# Mutating a nanobody against a winged helix DNA-binding domain-containing protein

The target is a winged helix DNA-binding domain-containing protein from Actinomycetes.

Target sequence: MSDLDPIIHPLNRFKICATLNAFGATQGGEVNREMKFAMLRDRTELSDATLSKQLGALEQAGYVTRFREYGTSRAKDSVWVALTEQGKIAFDGHLAALKALAEG

Starting nanobody, numbered sequentially along the chain: QVQLQESGGGLVQPGGSLRLSCAASGFIFSVFAMYWVRQAPEKGLEWVSTIRSNGRRTYYKDSVKGRFTVSRDNAKNTLYLQMNSLKPEDAAQYYCAKEEWSYYGDDPPSWSRGQGTQVTVSS

Folding the sequences together gives this model.
Amino acid sequence: MSDLDPIIHPLNRFKICATLNAFGATQGGEVNREMKFAMLRDRTELSDATLSKQLGALEQAGYVTRFREYGTSRAKDSVWVALTEQGKIAFDGHLAALKALAEG
Amino acid sequence: QVQLQESGGGLVQPGGSLRLSCAASGFIFSVFAMYWVRQAPEKGLEWVSTIRSNGRRTYYKDSVKGRFTVSRDNAKNTLYLQMNSLKPEDAAQYYCAKEEWSYYGDDPPSWSRGQGTQVTVSS
């Protein structure tokens, strides 16, 4: 039986992981998809500062990855975010634990 | 704490090759995109190459495309740069770099880097 994941359980980090998962922004699949920081911010309704800080905590846990495009033809720098394979597994386990608790 | 140690620099003739290595510790290497940046004398840091955390996508400054190849071994926490067909303009101190994200989202980049390794290209 999965336990709640203390890294994912705080609401802001749960929102981030859930949004990335729903968008399909996960590594290890057939296609590596990423989600732009701005879109993630808008969908989670977090400030830039809060989102960046929460992503830092998720990175330290090994659950998300970020990169910035440099030297690109794009008009401005872009930051991209995805769940790692480990992050996807952890989120799925956390969600299962939440479901078990709610059915309880 | 983040520690990055570059090695493999040296003196080569134009057209020569070098392979740079970077040993990483103090963070979960496999979740971070890694970068090579360089600095010629009296110039700022210049981005050279990016490799995504899983190693499957690579990106290069236009002037090095086709000549440089970035790779990583996540099991060994090591980043590599194979430099072929070296030109005098490639001479620089080369740094392995990790992005340090600000608390304010997309703010301009800040890099953690090592001491660097010198690449010198002379006739």

All structures and outcomes here come from computation, not from experiment.

## 1. Pro109→Ile

With Pro109→Ile in CDR3, would the binder hold the target more firmly?

Prediction: No, less firmly, so the starting design remains the current lead. The binder's Pro109 rests against target Tyr70, whereas isoleucine finds no lasting contact. Binder Tyr59 gains a contact with target Phe67, apparently too little to compensate. Proline may matter both for its fit against the aromatic ring and for the way it restrains the loop.

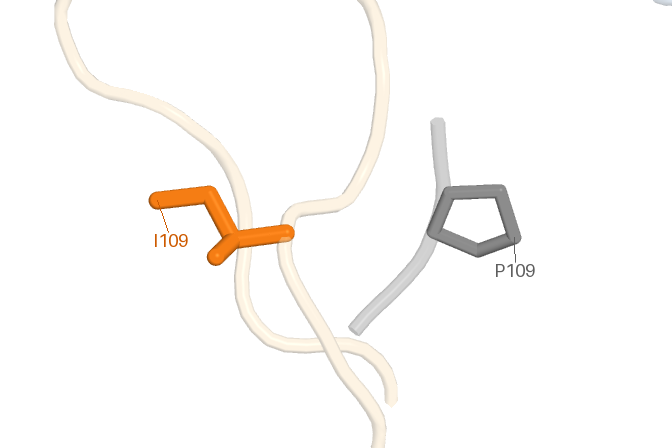
Pro109→Ile, with the earlier binder laid onto the new pose, the old side chain gray and the new one orange; target residues, blue in other close-ups, are too distant to appear. The close-ups each come from a single predicted structure, whose polar contacts are dashed; the text goes by what most predictions agree on, which may be fewer bonds.

## 2. Thr50→Arg

Does the CDR2 mutant Thr50→Arg bind less well than the current lead?

Prediction: No, about as well, and the mutation is not kept. Threonine only grazes target Tyr70, while arginine lies against target Phe67 and Tyr70 and hydrogen-bonds to the Arg68 backbone. Other contacts shift too: binder Tyr35 moves its hydrogen bond from that backbone to Tyr70, and binder Trp47 and Glu99 lose their contacts with Tyr70. The gains and losses seem to cancel.

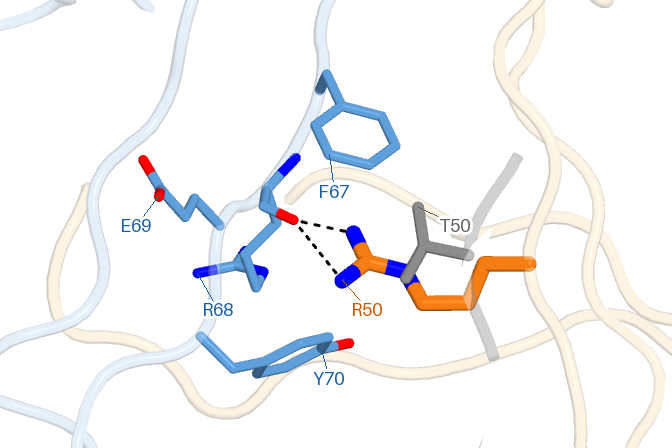
Thr50→Arg with target Phe67, Arg68, Glu69 and Tyr70.

## 3. Val31→Ile

Can Val31→Ile in CDR1 be regarded as beneficial for engaging the target?

Prediction: No, it is strongly detrimental, and valine stays. Both residues sit against target Gly62 and Thr84 and make a backbone hydrogen bond to Thr65. Elsewhere, binder Ser53 loses its hydrogen bond to target Thr65, and binder Tyr59 meets target Phe67. The extra carbon may crowd the area around Thr65, though the contacts hardly explain so large a drop.

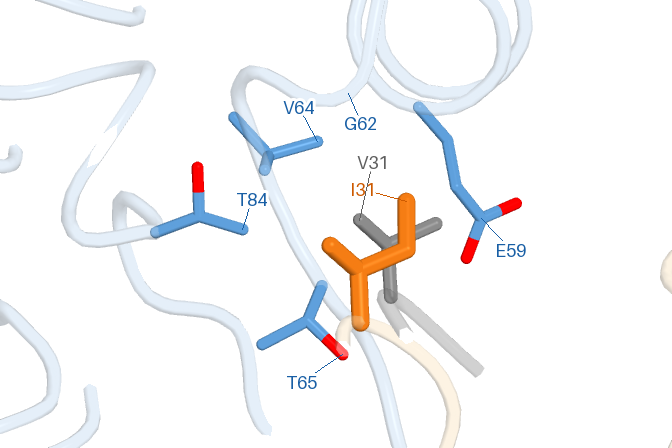
Val31→Ile with target Glu59, Gly62, Val64, Thr65 and Thr84.

## 4. Tyr104→Gly

Is there any binding penalty from Tyr104→Gly in CDR3?

Prediction: None; it is a bonus, and this mutant becomes the current lead. Tyrosine leans on Ala49 in a target helix, while glycine merely brushes target Phe37, Asp48 and Ser52. Such faint contacts do not account for the gain. Removing the ring, or freeing the backbone, may let the loop settle more comfortably.

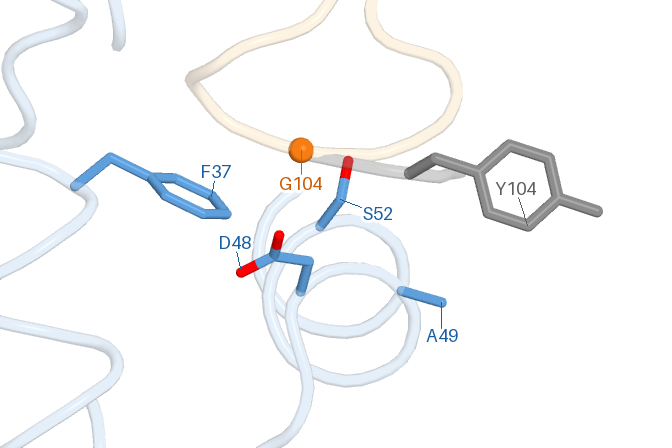
Tyr104→Gly with target Phe37, Asp48, Ala49 and Ser52.

## 5. Pro109→Leu

After Pro109→Leu in CDR3, does the nanobody bind more or less avidly?

Prediction: Far less avidly, it seems, and the lead is unchanged. In the lead, this proline nestles against target Arg68 and Tyr70. The mutant cannot be placed reliably on the target, so its contacts are unknown. Together with the isoleucine result, this suggests that hydrophobicity alone cannot replace proline's shape.

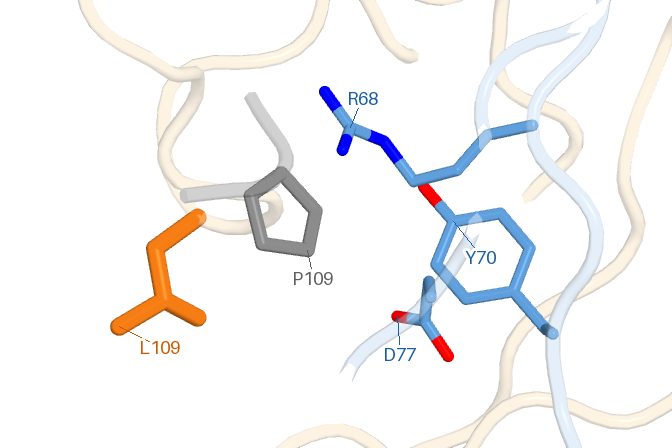
Pro109→Leu laid onto the earlier design's pose, with target Arg68, Tyr70 and Asp77.

## 6. Gly104→Trp

For binding, is Gly104→Trp in CDR3 an upgrade or a downgrade?

Prediction: A downgrade, so glycine stays. Where glycine only skims the surface, tryptophan presses on target Ala49, as tyrosine does in the starting design. Binder Tyr103 loses its own contact with Ala49, and binder Val31 trades target Glu59 for Thr84. Both aromatics trail glycine at position 104, perhaps because bulk here shifts how the binder sits.

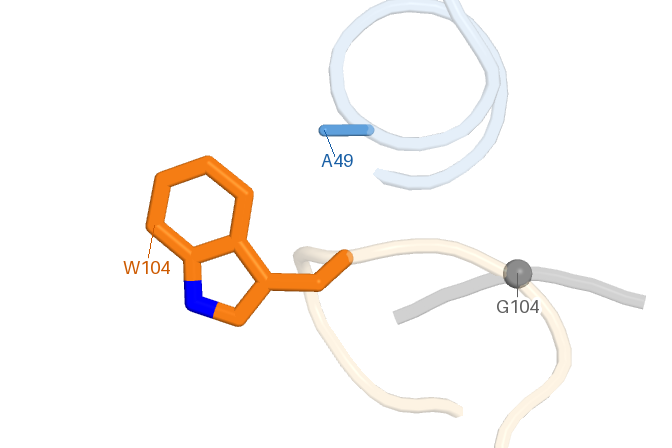
Gly104→Trp with target Ala49, the earlier binder laid onto the new pose.

## 7. Arg52→Lys

Would Arg52→Lys in CDR2 give the binder a firmer hold?

Prediction: Yes, a firmer one, and Lys52 joins Gly104 in the lead. Both arginine and lysine form a salt bridge with target Glu34 and lie against target Phe67, so the contacts leave the gain unexplained. Lysine's smaller charged tip may fit this space more easily than arginine's broad guanidinium group.

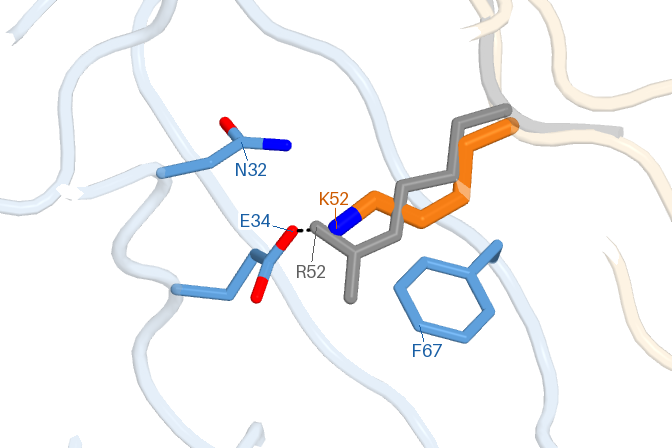
Arg52→Lys with target Asn32, Glu34 and Phe67.

## 8. Trp101→Lys

Does the CDR3 mutant Trp101→Lys bind less well than the current lead?

Prediction: Yes, less well, and tryptophan is retained. Its indole ring spreads across Arg66, Phe67, Arg68 and Val79 on the target's strands, whereas lysine scarcely reaches target Ser52 and Arg68. Binder Ser102 and Tyr103 pick up contacts, apparently without making up the loss. A thin, positive side chain is probably a poor substitute for a flat ring on this arginine-bearing surface.

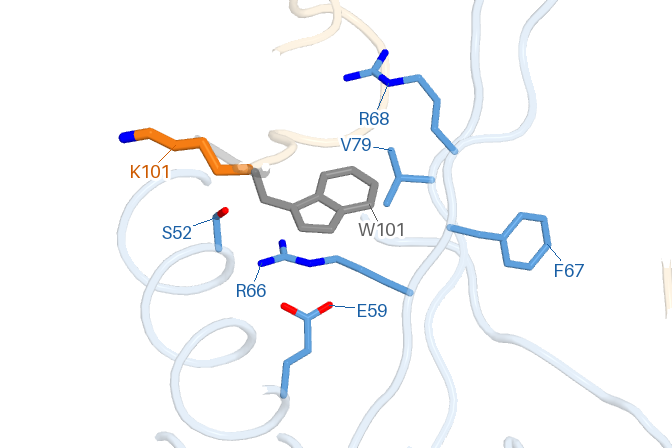
Trp101→Lys with target Ser52, Glu59, Arg66, Phe67, Arg68 and Val79.

## 9. Pro109→Asp

Does Pro109→Asp in CDR3 benefit engagement of the target?

Prediction: No, it is highly detrimental, and the lead stands. Proline contacts target Tyr70, but the aspartate mutant yields no trustworthy bound arrangement to compare. Hydrophobic and charged replacements alike fall short, which points to proline's compact ring or its backbone restraint as the useful feature.

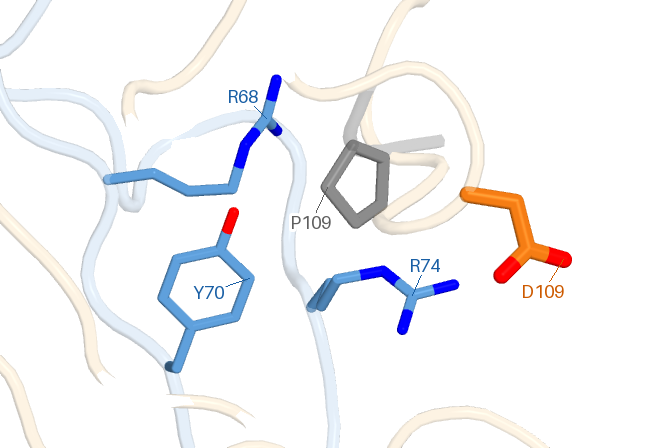
Pro109→Asp laid onto the earlier design's pose, with target Arg68, Tyr70 and Arg74.

## 10. Ser53→Asn

Does Ser53→Asn in CDR2 carry a binding penalty?

Prediction: No, it brings a bonus, and Asn53 is carried forward with Lys52 and Gly104. Serine hydrogen-bonds to target Gln27 and Thr65. Asparagine keeps the bond to Gln27 and rests against Thr65 instead of bonding to it. The larger side chain may fill the space better while still offering a polar partner.

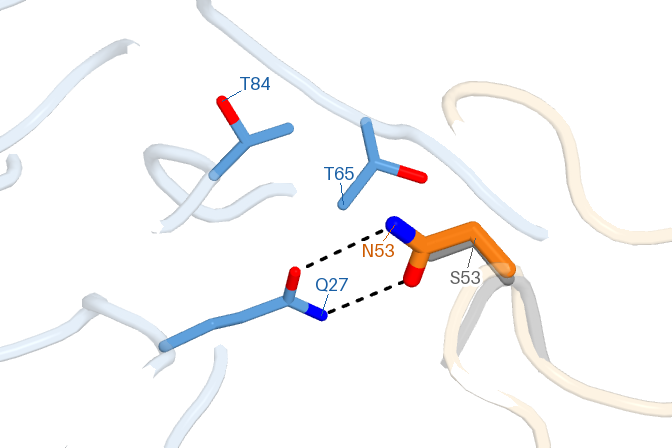
Ser53→Asn with target Gln27, Thr65 and Thr84.

## 11. Glu99→Lys

Is binding more or less avid after Glu99→Lys in CDR3?

Prediction: Much less avid, so glutamate stays. It lies along target Arg68, forms a salt bridge with it and hydrogen-bonds to target Tyr70. No dependable placement emerges for the mutant. The likely cause is that reversing the charge turns attraction to Arg68 into repulsion.

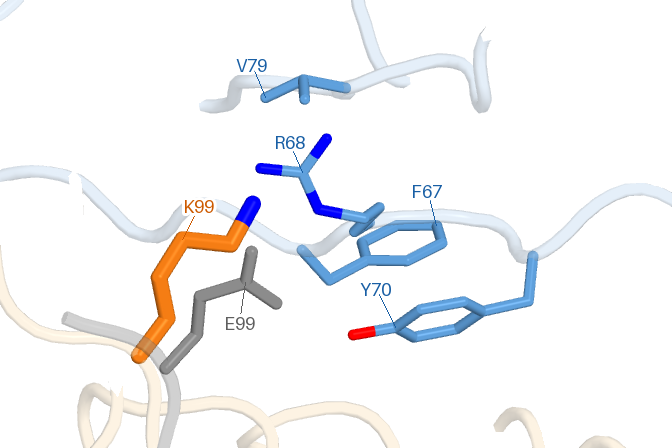
Glu99→Lys laid onto the earlier design's pose, with target Phe67, Arg68, Tyr70 and Val79.

## 12. Arg56→Tyr

Is Arg56→Tyr in CDR2 an upgrade or a downgrade for binding?

Prediction: Neither; it is a sideways move and is not adopted. Arginine lightly touches the target loop residues Gly29, Glu30 and Asn32, while tyrosine settles against Asn32. Closer contact with this loop seems to be worth little.

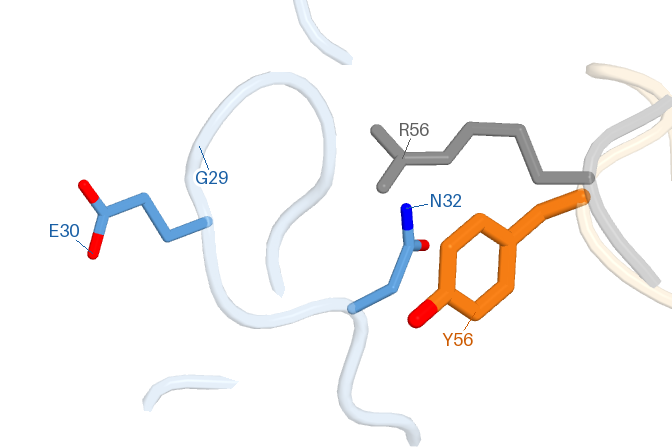
Arg56→Tyr with target Gly29, Glu30 and Asn32.

## 13. Ala33→Val

With Ala33→Val in CDR1, would the binder grip the target more firmly?

Prediction: No, far less firmly, and alanine remains. Either side chain touches target Phe67. With valine, however, binder Trp101 loses contact with that ring while binder Thr50 gains it. The branched side chain probably disturbs a close fit around Phe67.

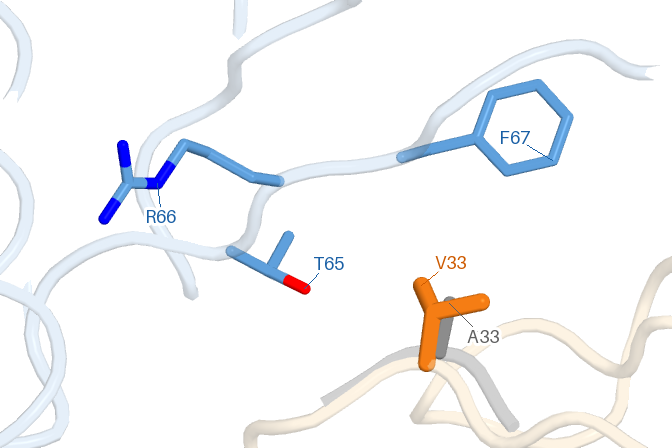
Ala33→Val with target Thr65, Arg66 and Phe67.

## 14. Asp106→Arg

Does the CDR3 mutant Asp106→Arg bind less well than the current lead?

Prediction: No, about as well, and the lead is unchanged. Aspartate forms a salt bridge with target Lys76 but also sits near the like charge of target Asp48. Arginine makes no persistent contact. Losing an attraction and a repulsion together may leave little net effect.

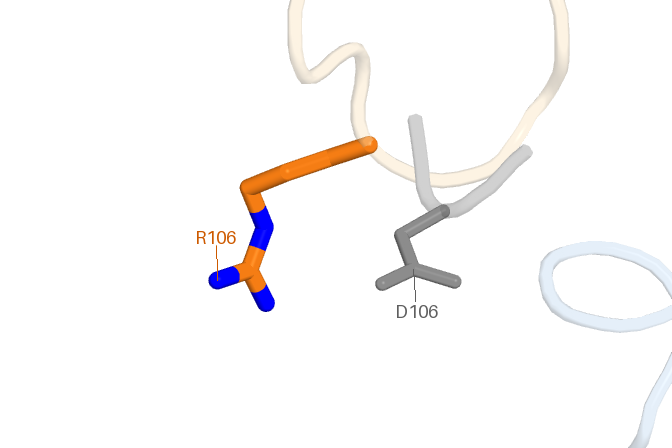
Asp106→Arg, the earlier binder laid onto the new pose, with no target residue near enough to draw.

## 15. Pro108→Ile

Can Pro108→Ile in CDR3 be counted as beneficial for binding?

Prediction: No, it is inconsequential and is not kept. This proline only grazes target Arg68, and isoleucine has no stable partner. Binder Asp107 loses its backbone hydrogen bond to Arg68, possibly offset by binder Asp106 no longer sitting near target Asp48. Position 108 thus tolerates a substitution that is costly at 109.

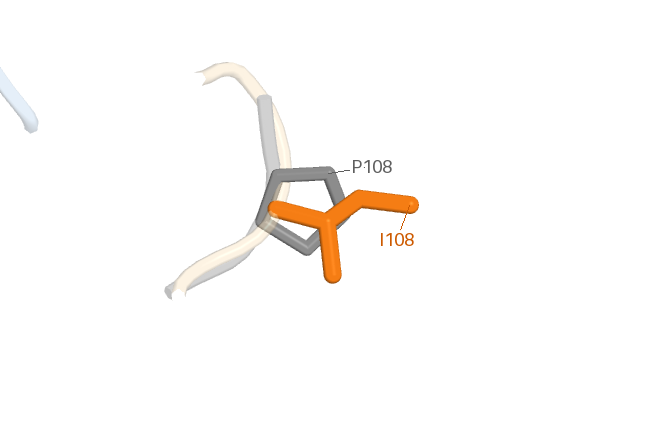
Pro108→Ile, with no target residue near enough to draw.

## 16. Ala33→Trp

Is there a binding penalty for Ala33→Trp in CDR1?

Prediction: Yes, a large one, so alanine stays. Tryptophan keeps the contact with target Phe67 and adds a hydrogen bond to target Thr65, and binder Arg57 gains a salt bridge with target Glu34. Yet binder Lys52 and Tyr59 both come away from Phe67. As with valine, added bulk appears to displace that ring's other partners.

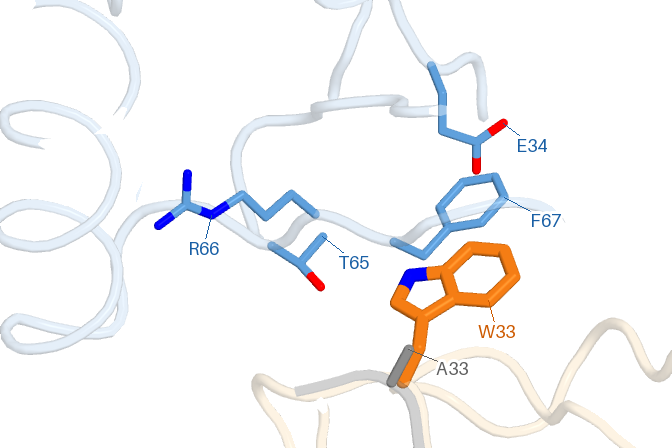
Ala33→Trp with target Glu34, Thr65, Arg66 and Phe67.

## 17. Ser102→Tyr

After Ser102→Tyr in CDR3, does the nanobody bind more or less avidly?

Prediction: Apparently neither, and serine is retained. Its backbone hydrogen bond to target Ser52 gives way to a glancing touch from tyrosine, and binder Tyr103 leaves target Ala49. These contacts with the target helix seem to contribute little.

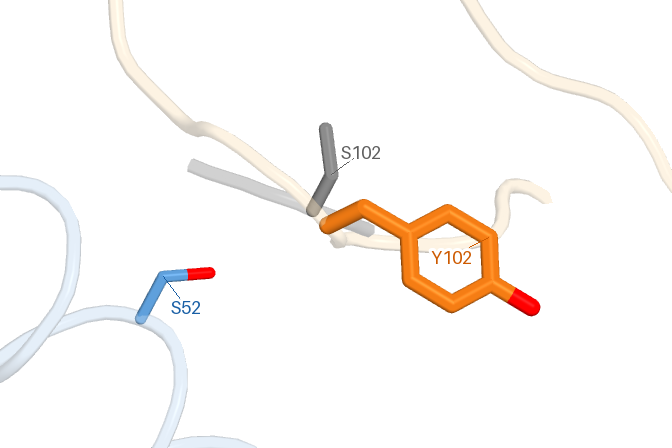
Ser102→Tyr with target Ser52.

## What the predictions favor

The best design carries Arg52→Lys/Ser53→Asn/Tyr104→Gly. It is predicted to bind far better than the starting nanobody, with a confidently modelled interface.

Final sequence: QVQLQESGGGLVQPGGSLRLSCAASGFIFSVFAMYWVRQAPEKGLEWVSTIKNNGRRTYYKDSVKGRFTVSRDNAKNTLYLQMNSLKPEDAAQYYCAKEEWSYGGDDPPSWSRGQGTQVTVSS

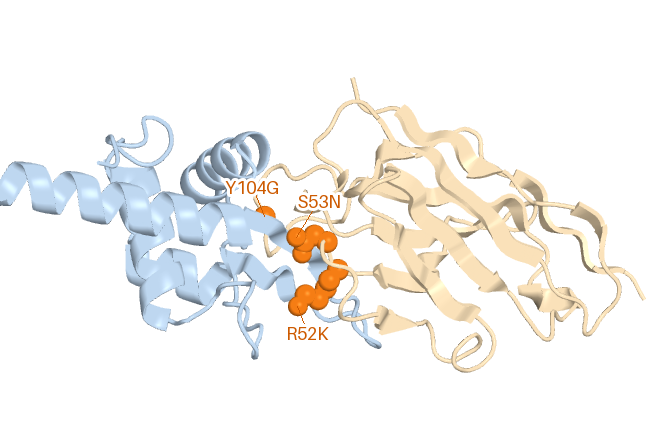
The final complex, with the target pale blue, the binder pale orange and the Arg52→Lys/Ser53→Asn/Tyr104→Gly changes as orange spheres.

The predictions favor a binder built around the target's stretch from Thr65 to Tyr70. In CDR3, that means a negative charge at 99 to pair with target Arg68, a broad aromatic ring at 101 across the strands, and proline at 109 against target Tyr70. In CDR1, they favor valine over isoleucine at 31 and a small alanine at 33 beside target Phe67. Binder Tyr35, Trp47 and Trp111 also surround target Tyr70, though no mutant tests them.

The predicted gains come from lysine at binder position 52, facing target Glu34; asparagine at 53, meeting target Gln27 and Thr65; and glycine at 104, next to the target helix. Binder positions 50, 56, 102, 106 and 108 each accept the one substitution tried, without benefit.

The predictions disfavor added bulk at 31 or 33, an aromatic at 104, lysine at 99 or 101, and replacement of Pro109. New contacts appear to offer little when they displace the existing fit around target Phe67, Arg68 and Tyr70.